# Reading the interface between a minibinder and a four helix bundle

An arginine, set beside an aspartate and among nonpolar side chains, marks the site studied here on a bacterial four helix bundle protein. Its partner is a 90-residue minibinder. All structures and binding effects described here are inferred by computation, not observed.

Target sequence: MFIAYEIAKELIVSLRPIVPAIKRHDADLADQLRRAAQSVLLNLGEGKKFANGNRRKHYEIAQGSANEVKAALDAAEAWGWLEVRGAEWALVDRLLAVLWKLTHAPSIQQLAPRKRP

Starting binder sequence: SVEELEKLVKKLIKLPPKEVYLKILKELKKFAKEEYKKGKITEKELKEMVSKSDKVAEEAKKSDKYTEELKKAEADLYDLIDKLIEKLSQ

The two are predicted to dock like this:
Amino acid sequence: MFIAYEIAKELIVSLRPIVPAIKRHDADLADQLRRAAQSVLLNLGEGKKFANGNRRKHYEIAQGSANEVKAALDAAEAWGWLEVRGAEWALVDRLLAVLWKLTHAPSIQQLAPRKRP
Amino acid sequence: SVEELEKLVKKLIKLPPKEVYLKILKELKKFAKEEYKKGKITEKELKEMVSKSDKVAEEAKKSDKYTEELKKAEADLYDLIDKLIEKLSQ
């Protein structure tokens, strides 16, 4: 089990009703949201296969895609296309927090320096 | 068993109501105590699981919102759990 990957799967499940709700108003934004959410999952799966800088690069792509998911949700909410916040908001925030851990070493000001991989 | 740990984590990921969420965190601590008694994890790993689970519970109790403090505490707990799943799966 890879917890970030499982969270990304739950995010996609939570977006099932959201993507159609957005599509009624803006098909391009709905498609962007769907693609971004899928990109998170695919890059987490691909990055897990590596043990070097390629791992981090894929995780950074996943992080960028998760930020795009949040931005698409922000846009849809700002347009008034989303009635009530559901699990998708907490799931994307949780995913971003986990992705931060995957893409960053502990802060040097908190610990003696431990070199990045 | 590692399957029990995986089931608990999958429940946490689904964002259950706070009362259920806090119960699952207690079950994580119970799981860690049992694995330590079986010699499957170290005393350090047990203490980390208890500490990180307690920190998540503490932050969840302070607010109904998904605060920055709660996010960080969850990420720390999940990082530890990922490592334990890998270890227990041999």

At the start, binder helix 1 lies against target Met1, Ile3, Glu6, Ile7 and Glu10. Binder helix 4 runs from target Asp93, Arg94 and Lys101 to the target's N-terminus. Each trial makes substitutions in the current lead, the best binder so far, and is compared with it. Only improvements carry forward.

## Trial 1: Val9 to Trp, Ala75 to Trp

Q: How does this pair change affinity for the target?

A: It is predicted to lower it greatly. Val9 in helix 1 rests on target Met1 and Ile3, and Ala75 in helix 4 on target Ala97, Val98 and Lys101. The variant cannot be placed reliably. Tryptophan may be too bulky at either position or both.

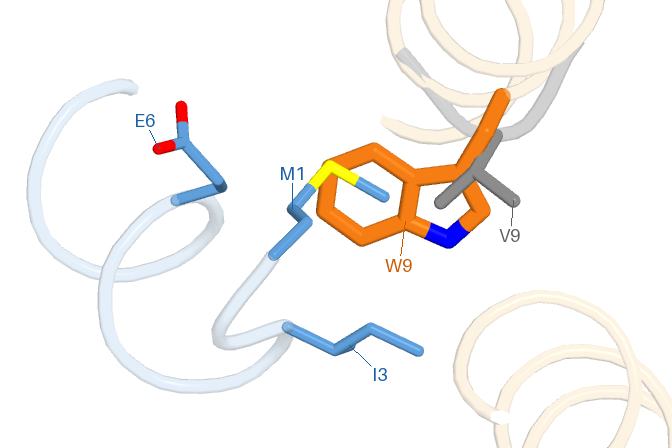
Val9 to Trp near target Met1, Ile3 and Glu6, with the old side chain gray, the new one orange and target residues blue. Throughout, dashed lines are the polar contacts of just the one model drawn; some don't hold up in repeat predictions, and the text doesn't count them.

## Trial 2: Tyr21 to Phe

Q: Is the Tyr21 to Phe variant a stronger binder?

A: No, it is predicted to bind about as well. Either ring in helix 2 only grazes target Arg94, so the hydroxyl seems dispensable. Binder helix 1 trades target Met1 for Phe2.

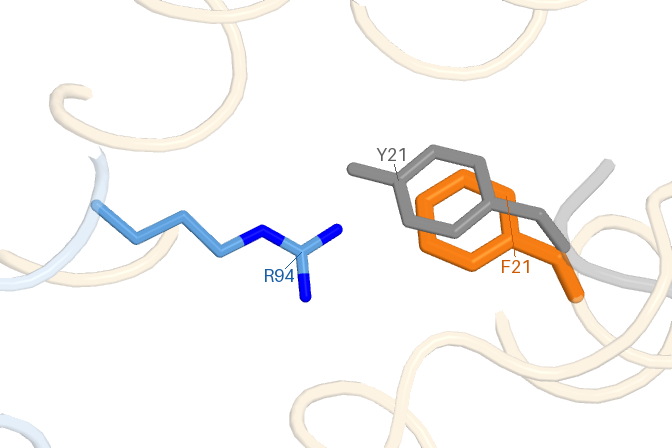
Tyr21 to Phe beside target Arg94.

## Trial 3: Tyr78 to Asn

Q: Suppose Tyr78 becomes Asn. Is that an upgrade for binding?

A: No, a large predicted downgrade. Tyr78 in helix 4 lies against target Ile3, Ile7 and Arg94. With asparagine, no convincing complex forms, probably because a short polar side chain cannot cover this largely nonpolar patch.

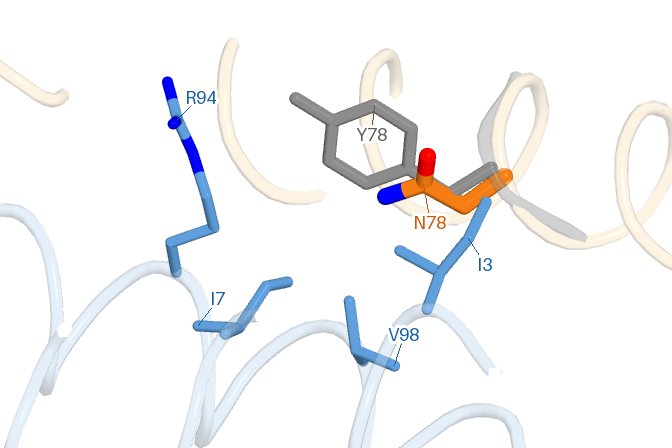
Tyr78 to Asn, overlaid on the earlier pose, with target Ile3, Ile7, Arg94 and Val98.

## Trial 4: Leu15 to Met

Q: Which label fits Leu15 to Met: beneficial, detrimental or neutral?

A: Neutral, as modelled. This loop residue keeps target Ala90, Leu91 and Arg94 but loses Ala87. One flexible nonpolar side chain apparently stands in for another.

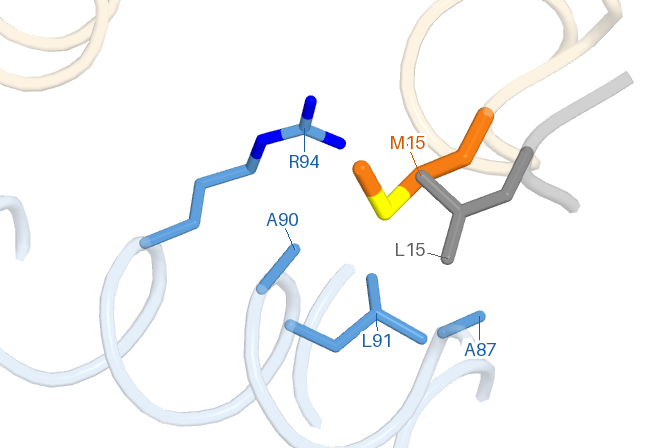
Leu15 to Met with target Ala87, Ala90, Leu91 and Arg94.

## Trial 5: Leu12 to Phe

Q: How does Leu12 to Phe change affinity?

A: It is predicted to raise it, and Phe12 joins the current lead. The backbone of Leu12 in helix 1 hydrogen-bonds to target Arg94, whereas Phe12 has no lasting target contact. Binder Lys14 gains packing against target Glu10, and binder Asp82 against target Phe2, so the benefit may be indirect.

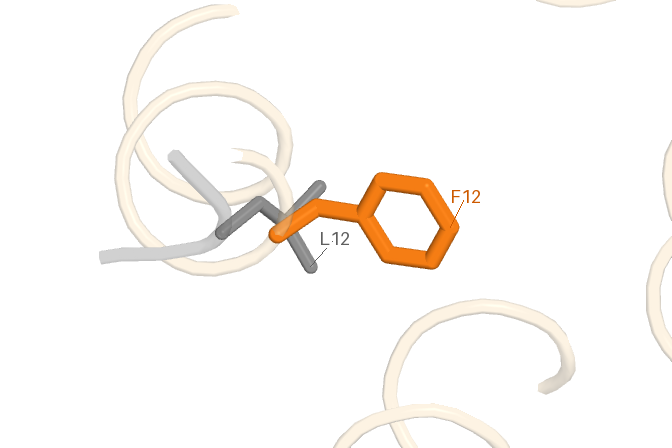
Leu12 to Phe, with no target residue close enough to draw.

## Trial 6: Val9 to Asp

Q: Does Val9 to Asp make a stronger binder?

A: No, it is predicted to be far weaker, with no dependable binding position. Valine meets target Met1 and Ile3, and burying a carboxylate against those oily side chains is likely costly.

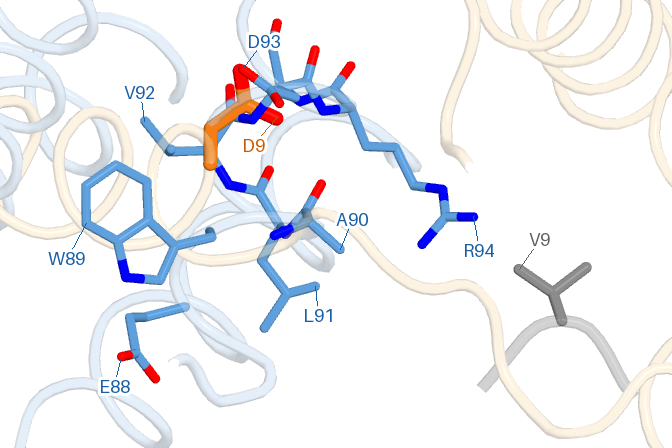
Val9 to Asp, overlaid on the earlier pose, with target residues Glu88 through Leu95.

## Trial 7: Ser1 to Gly, Lys71 to Phe

Q: Suppose both go in. Is that an upgrade?

A: No, a predicted downgrade. Binder position 1 stays off the target. In the current lead, Lys71 in helix 4 only brushes target Ala97, while Phe71 presses on target Asp93 and Ala97. The binder shifts, and helix 1 exchanges target Met1 for Phe2. Neither substitution is isolated here.

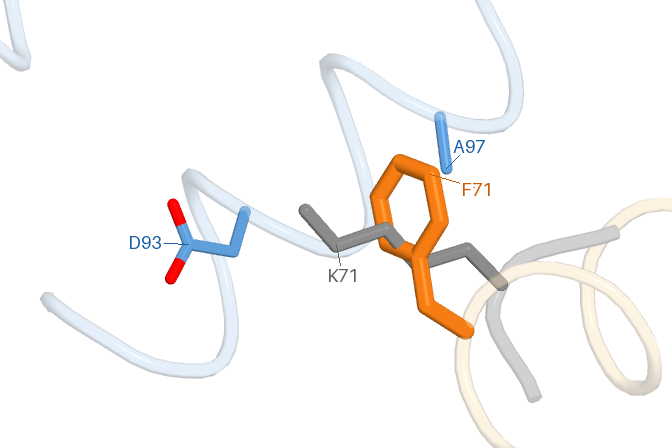
Lys71 to Phe with target Asp93 and Ala97.

## Trial 8: Asp82 to Ser

Q: Is Asp82 to Ser beneficial, detrimental or neutral?

A: Detrimental, by prediction. Asp82 in helix 4 contacts target Phe2 and Ile3 and hydrogen-bonds to the Ile3 backbone. Serine, perhaps too short, loses that bond and hardly reaches Ile3. Binder Val9 and Ile85 also release target Met1.

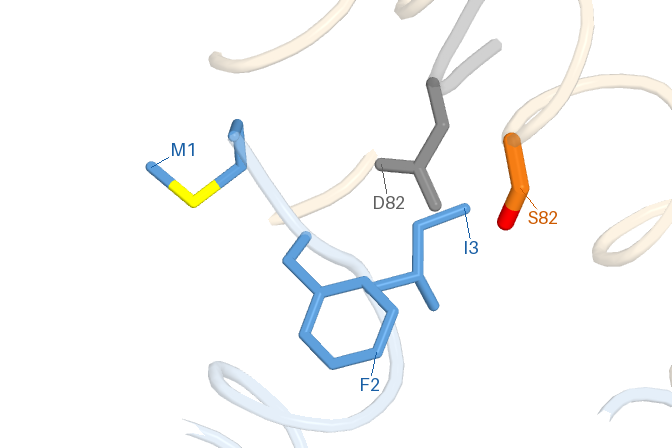
Asp82 to Ser with target Met1, Phe2 and Ile3.

## Trial 9: Ile13 to Asn, Tyr66 to Lys, Asp82 to Ile

Q: What do these substitutions do to affinity?

A: Predicted affinity falls steeply, and no reliable complex emerges. Beforehand, Ile13 in helix 1 meets target Glu6, Ile7 and Glu10, and loop residue Tyr66 meets target Asp93 and Arg94. An isoleucine side chain cannot replace Asp82's hydrogen bond to target Ile3, but any of the three changes could contribute.

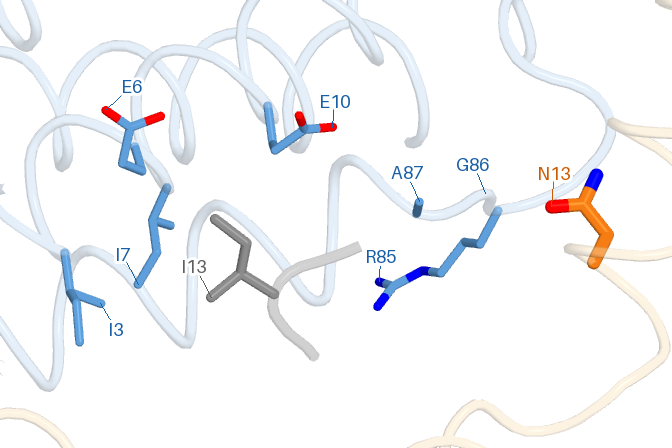
Ile13 to Asn, overlaid on the earlier pose, with target residues including Ile3, Glu6, Ile7 and Glu10.

## Trial 10: Glu6 to Gly, Tyr66 to Asp, Tyr78 to Trp

Q: Is this variant a stronger binder?

A: No, it is expected to bind about as well. Gly6 in helix 1 nearly loses target Met1. Asp66 gives up target Asp93 but forms a salt bridge with Arg94. Trp78 keeps tyrosine's current packing against target Ile3, Ile7, Arg94 and Val98, without its hydrogen bond to Arg94. Gains and losses may cancel.

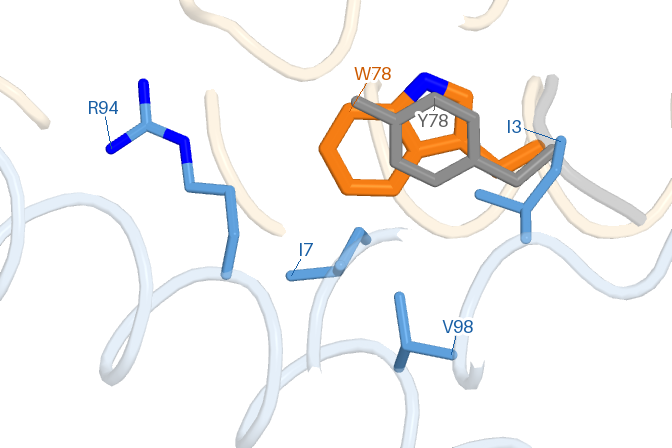
Tyr78 to Trp with target Ile3, Ile7, Arg94 and Val98.

## Trial 11: Glu34 to Lys, Asp82 to Glu

Q: Would swapping in this pair upgrade binding?

A: Yes, it is a predicted upgrade, and both enter the current lead. Position 34 in helix 2 has no steady target partner either way, and Glu82 preserves aspartate's contacts, including the bond to target Ile3. Binder Tyr78 loses target Ile7 and Arg94, and binder Leu15 loses target Ala87. The contacts do not explain the gain.

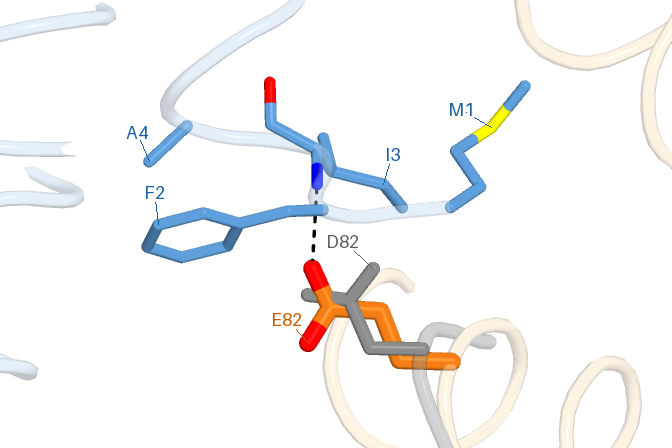
Asp82 to Glu with target Met1, Phe2, Ile3 and Ala4.

## Trial 12: Lys10 to Leu, Tyr78 to Leu

Q: Is this pair beneficial, detrimental or neutral?

A: Neutral, as computed. Leu10 in helix 1 keeps target Met1 and adds target Glu6, while Leu78 keeps target Ile3 but loses Val98. The backbones of binder Phe12 and Ile13 gain hydrogen bonds to target Arg94, possibly offsetting the lost ring.

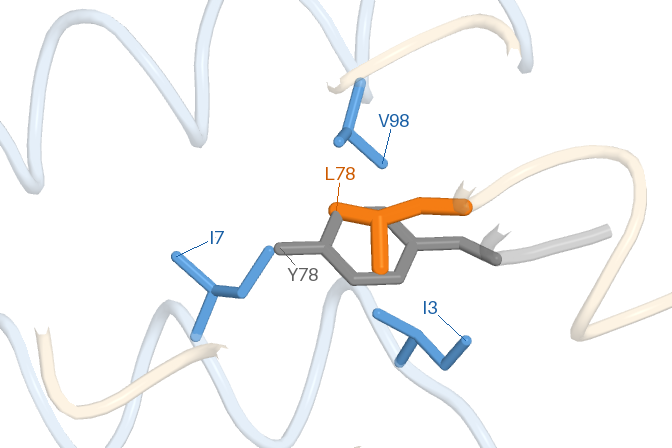
Tyr78 to Leu with target Ile3, Ile7 and Val98.

## Trial 13: Ile13 to Val, Leu15 to His

Q: How does affinity respond to these substitutions?

A: It is predicted to drop sharply. The shorter Val13 keeps target Ile7 but loses target Glu6 and Glu10. The more polar His15 keeps target Ala90 but loses Leu91 and Arg94. Thinner packing at either position could be responsible.

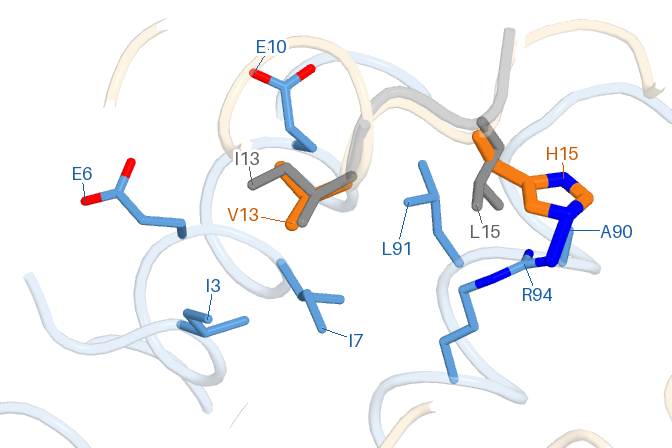
Ile13 to Val and Leu15 to His with target residues including Glu6, Ile7, Glu10, Ala90, Leu91 and Arg94.

## Trial 14: Glu6 to Ala, Ile13 to Val

Q: Does this variant bind more strongly?

A: No, predicted binding is far weaker. Ala6 still touches target Met1, while Val13 loses target Glu10, although binder Lys14 gains a salt bridge there. Valine's second appearance in a large loss suggests that isoleucine's extra carbon matters, though it is not tested alone.

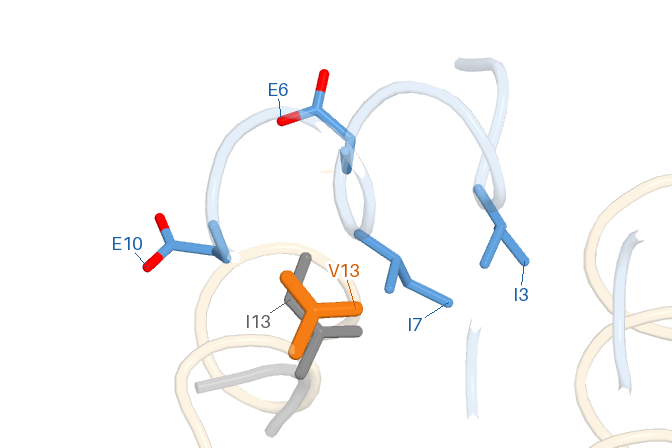
Ile13 to Val with target Ile3, Glu6, Ile7 and Glu10.

## Trial 15: Lys71 to Phe

Q: Suppose Lys71 to Phe goes in alone. Is that an upgrade?

A: No, a large predicted downgrade. The ring keeps target Ala97 and adds Ile108 and Leu111, while binder helix 1 again trades target Met1 for Phe2. The new contacts may come at the expense of the overall fit.

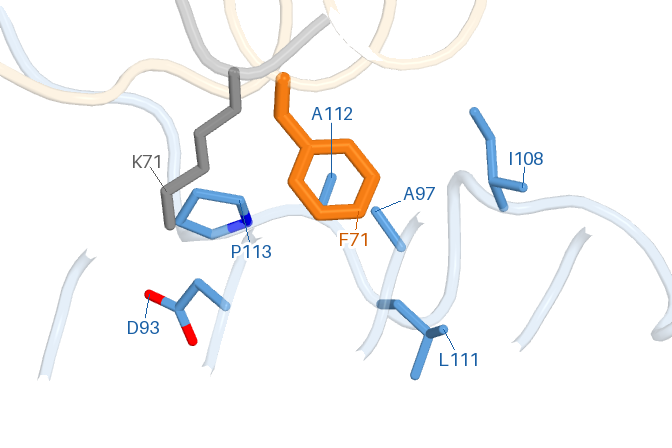
Lys71 to Phe with target residues including Asp93, Ala97, Ile108 and Leu111.

## Trial 16: Tyr78 to Phe

Q: Choose a label for Tyr78 to Phe: beneficial, detrimental or neutral?

A: Detrimental, as modelled. Phe78 lacks the hydroxyl but keeps target Ile3 and Val98 and adds Arg94, which also gains hydrogen bonds to the binder's backbone. These contacts leave the decline unexplained.

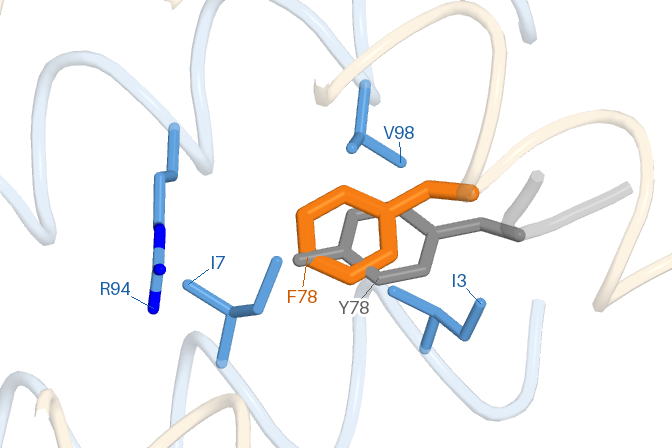
Tyr78 to Phe with target Ile3, Ile7, Arg94 and Val98.

## Trial 17: Lys71 to Phe, Lys72 to Met, Tyr78 to Phe

Q: How does this trio change affinity?

A: It is predicted to raise it, and all three join the current lead. Lys72 in helix 4 has no regular target contact, but Met72 lies against target Ala97, Trp100 and Lys101. Position 71 moves from target Ala97 to Ala90, Asp93 and Arg94, and Phe78 covers target Ile3, Ile7, Arg94 and Val98.

Each phenylalanine is harmful alone. Nonpolar methionine may seat the helix so that both rings fit, but no variant isolates it, so the credit belongs to the combination.

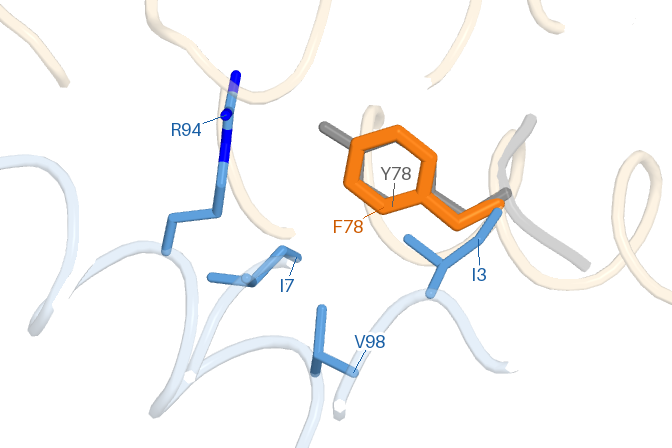
Tyr78 to Phe amid target Ile3, Ile7, Arg94 and Val98.

## Trial 18: Lys10 to Arg, Leu15 to Tyr, Phe71 to Asp

Q: Is this variant a stronger binder?

A: No, it is predicted to be weaker. Arg10 forms a salt bridge with target Glu6 but sits near target Lys9. Asp71 pairs with target Arg116 but leaves Ala90 and Arg94 and lies beside Asp93. Tyr15 loses target Leu91 and Arg94. Like-charge repulsion and lost packing may outweigh the new salt bridges.

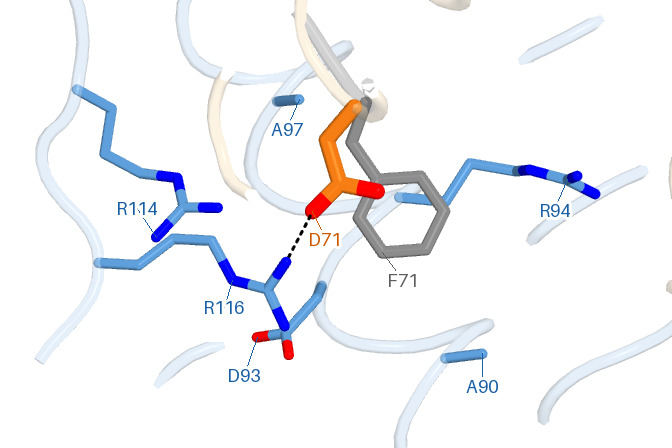
Phe71 to Asp with target residues including Ala90, Asp93, Arg94 and Arg116.

## Trial 19: Phe71 to Asp, Met72 to Leu, Phe78 to Met

Q: Suppose all three go in. Is that an upgrade?

A: No, a large predicted downgrade. Asp71 pairs with target Arg114 but again neighbors the like-charged Asp93. Leu72 merely skims target Ala97, losing Trp100 and Lys101, and Met78 loses target Ile7 and Val98. Reduced packing along helix 4 is a plausible cause.

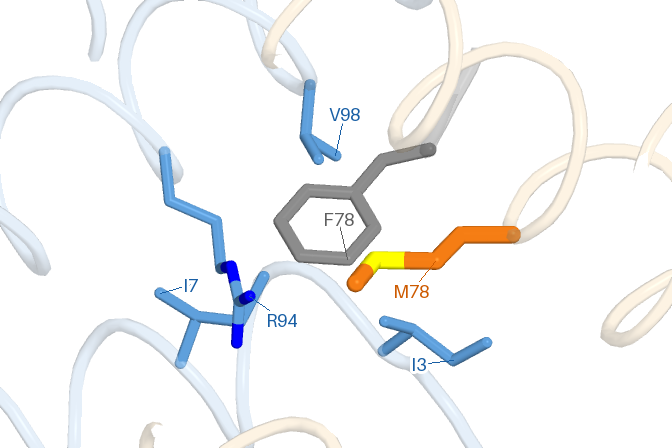
Phe78 to Met with target Ile3, Ile7, Arg94 and Val98.

## The resulting design

The best design comes from trial 17 and is predicted to bind far better than the start. It carries Leu12 to Phe, Glu34 to Lys, Lys71 to Phe, Lys72 to Met, Tyr78 to Phe and Asp82 to Glu.

Final binder sequence: SVEELEKLVKKFIKLPPKEVYLKILKELKKFAKKEYKKGKITEKELKEMVSKSDKVAEEAKKSDKYTEELFMAEADLFDLIEKLIEKLSQ

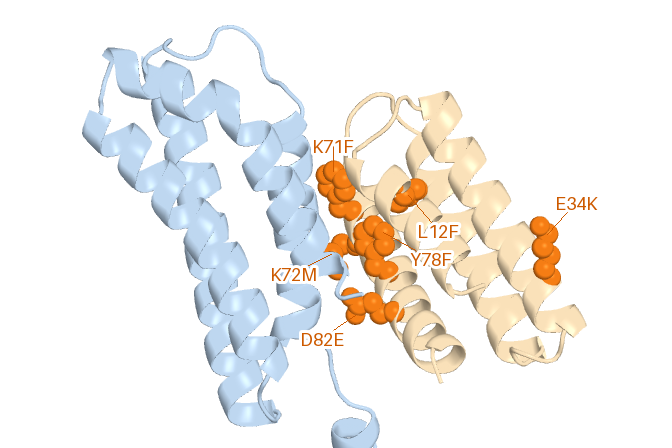
The whole final complex, target pale blue and binder pale orange, with side chains that differ from the start as orange spheres.

## What this target wants

Along binder helix 1 and the following loop, the predictions favor medium-sized nonpolar side chains: valine at 9 against target Met1 and Ile3, isoleucine at 13 against target Ile7 and Glu10, and leucine or methionine at 15 against target Leu91 and Arg94. Phenylalanine at binder position 12 appears to help indirectly.

On helix 4, they favor a large hydrophobic residue at 78 and a carboxylate at 82 that reaches the backbone of target Ile3. Binder Phe71, Met72 and Phe78 are favored as a set. Binder Lys14, Glu74 and Asp76 form modelled salt bridges with target Glu10, Arg94 and Lys101 respectively, though no trial tests them.

The predictions argue against aspartate at binder position 9, asparagine at 78, serine at 82, and phenylalanine introduced alone at 71 or 78. Less certainly, because the substitutions come in groups, they disfavor tryptophan at 9 or 75, smaller residues at 13, polar rings at 15, and aspartate at 71 beside target Asp93.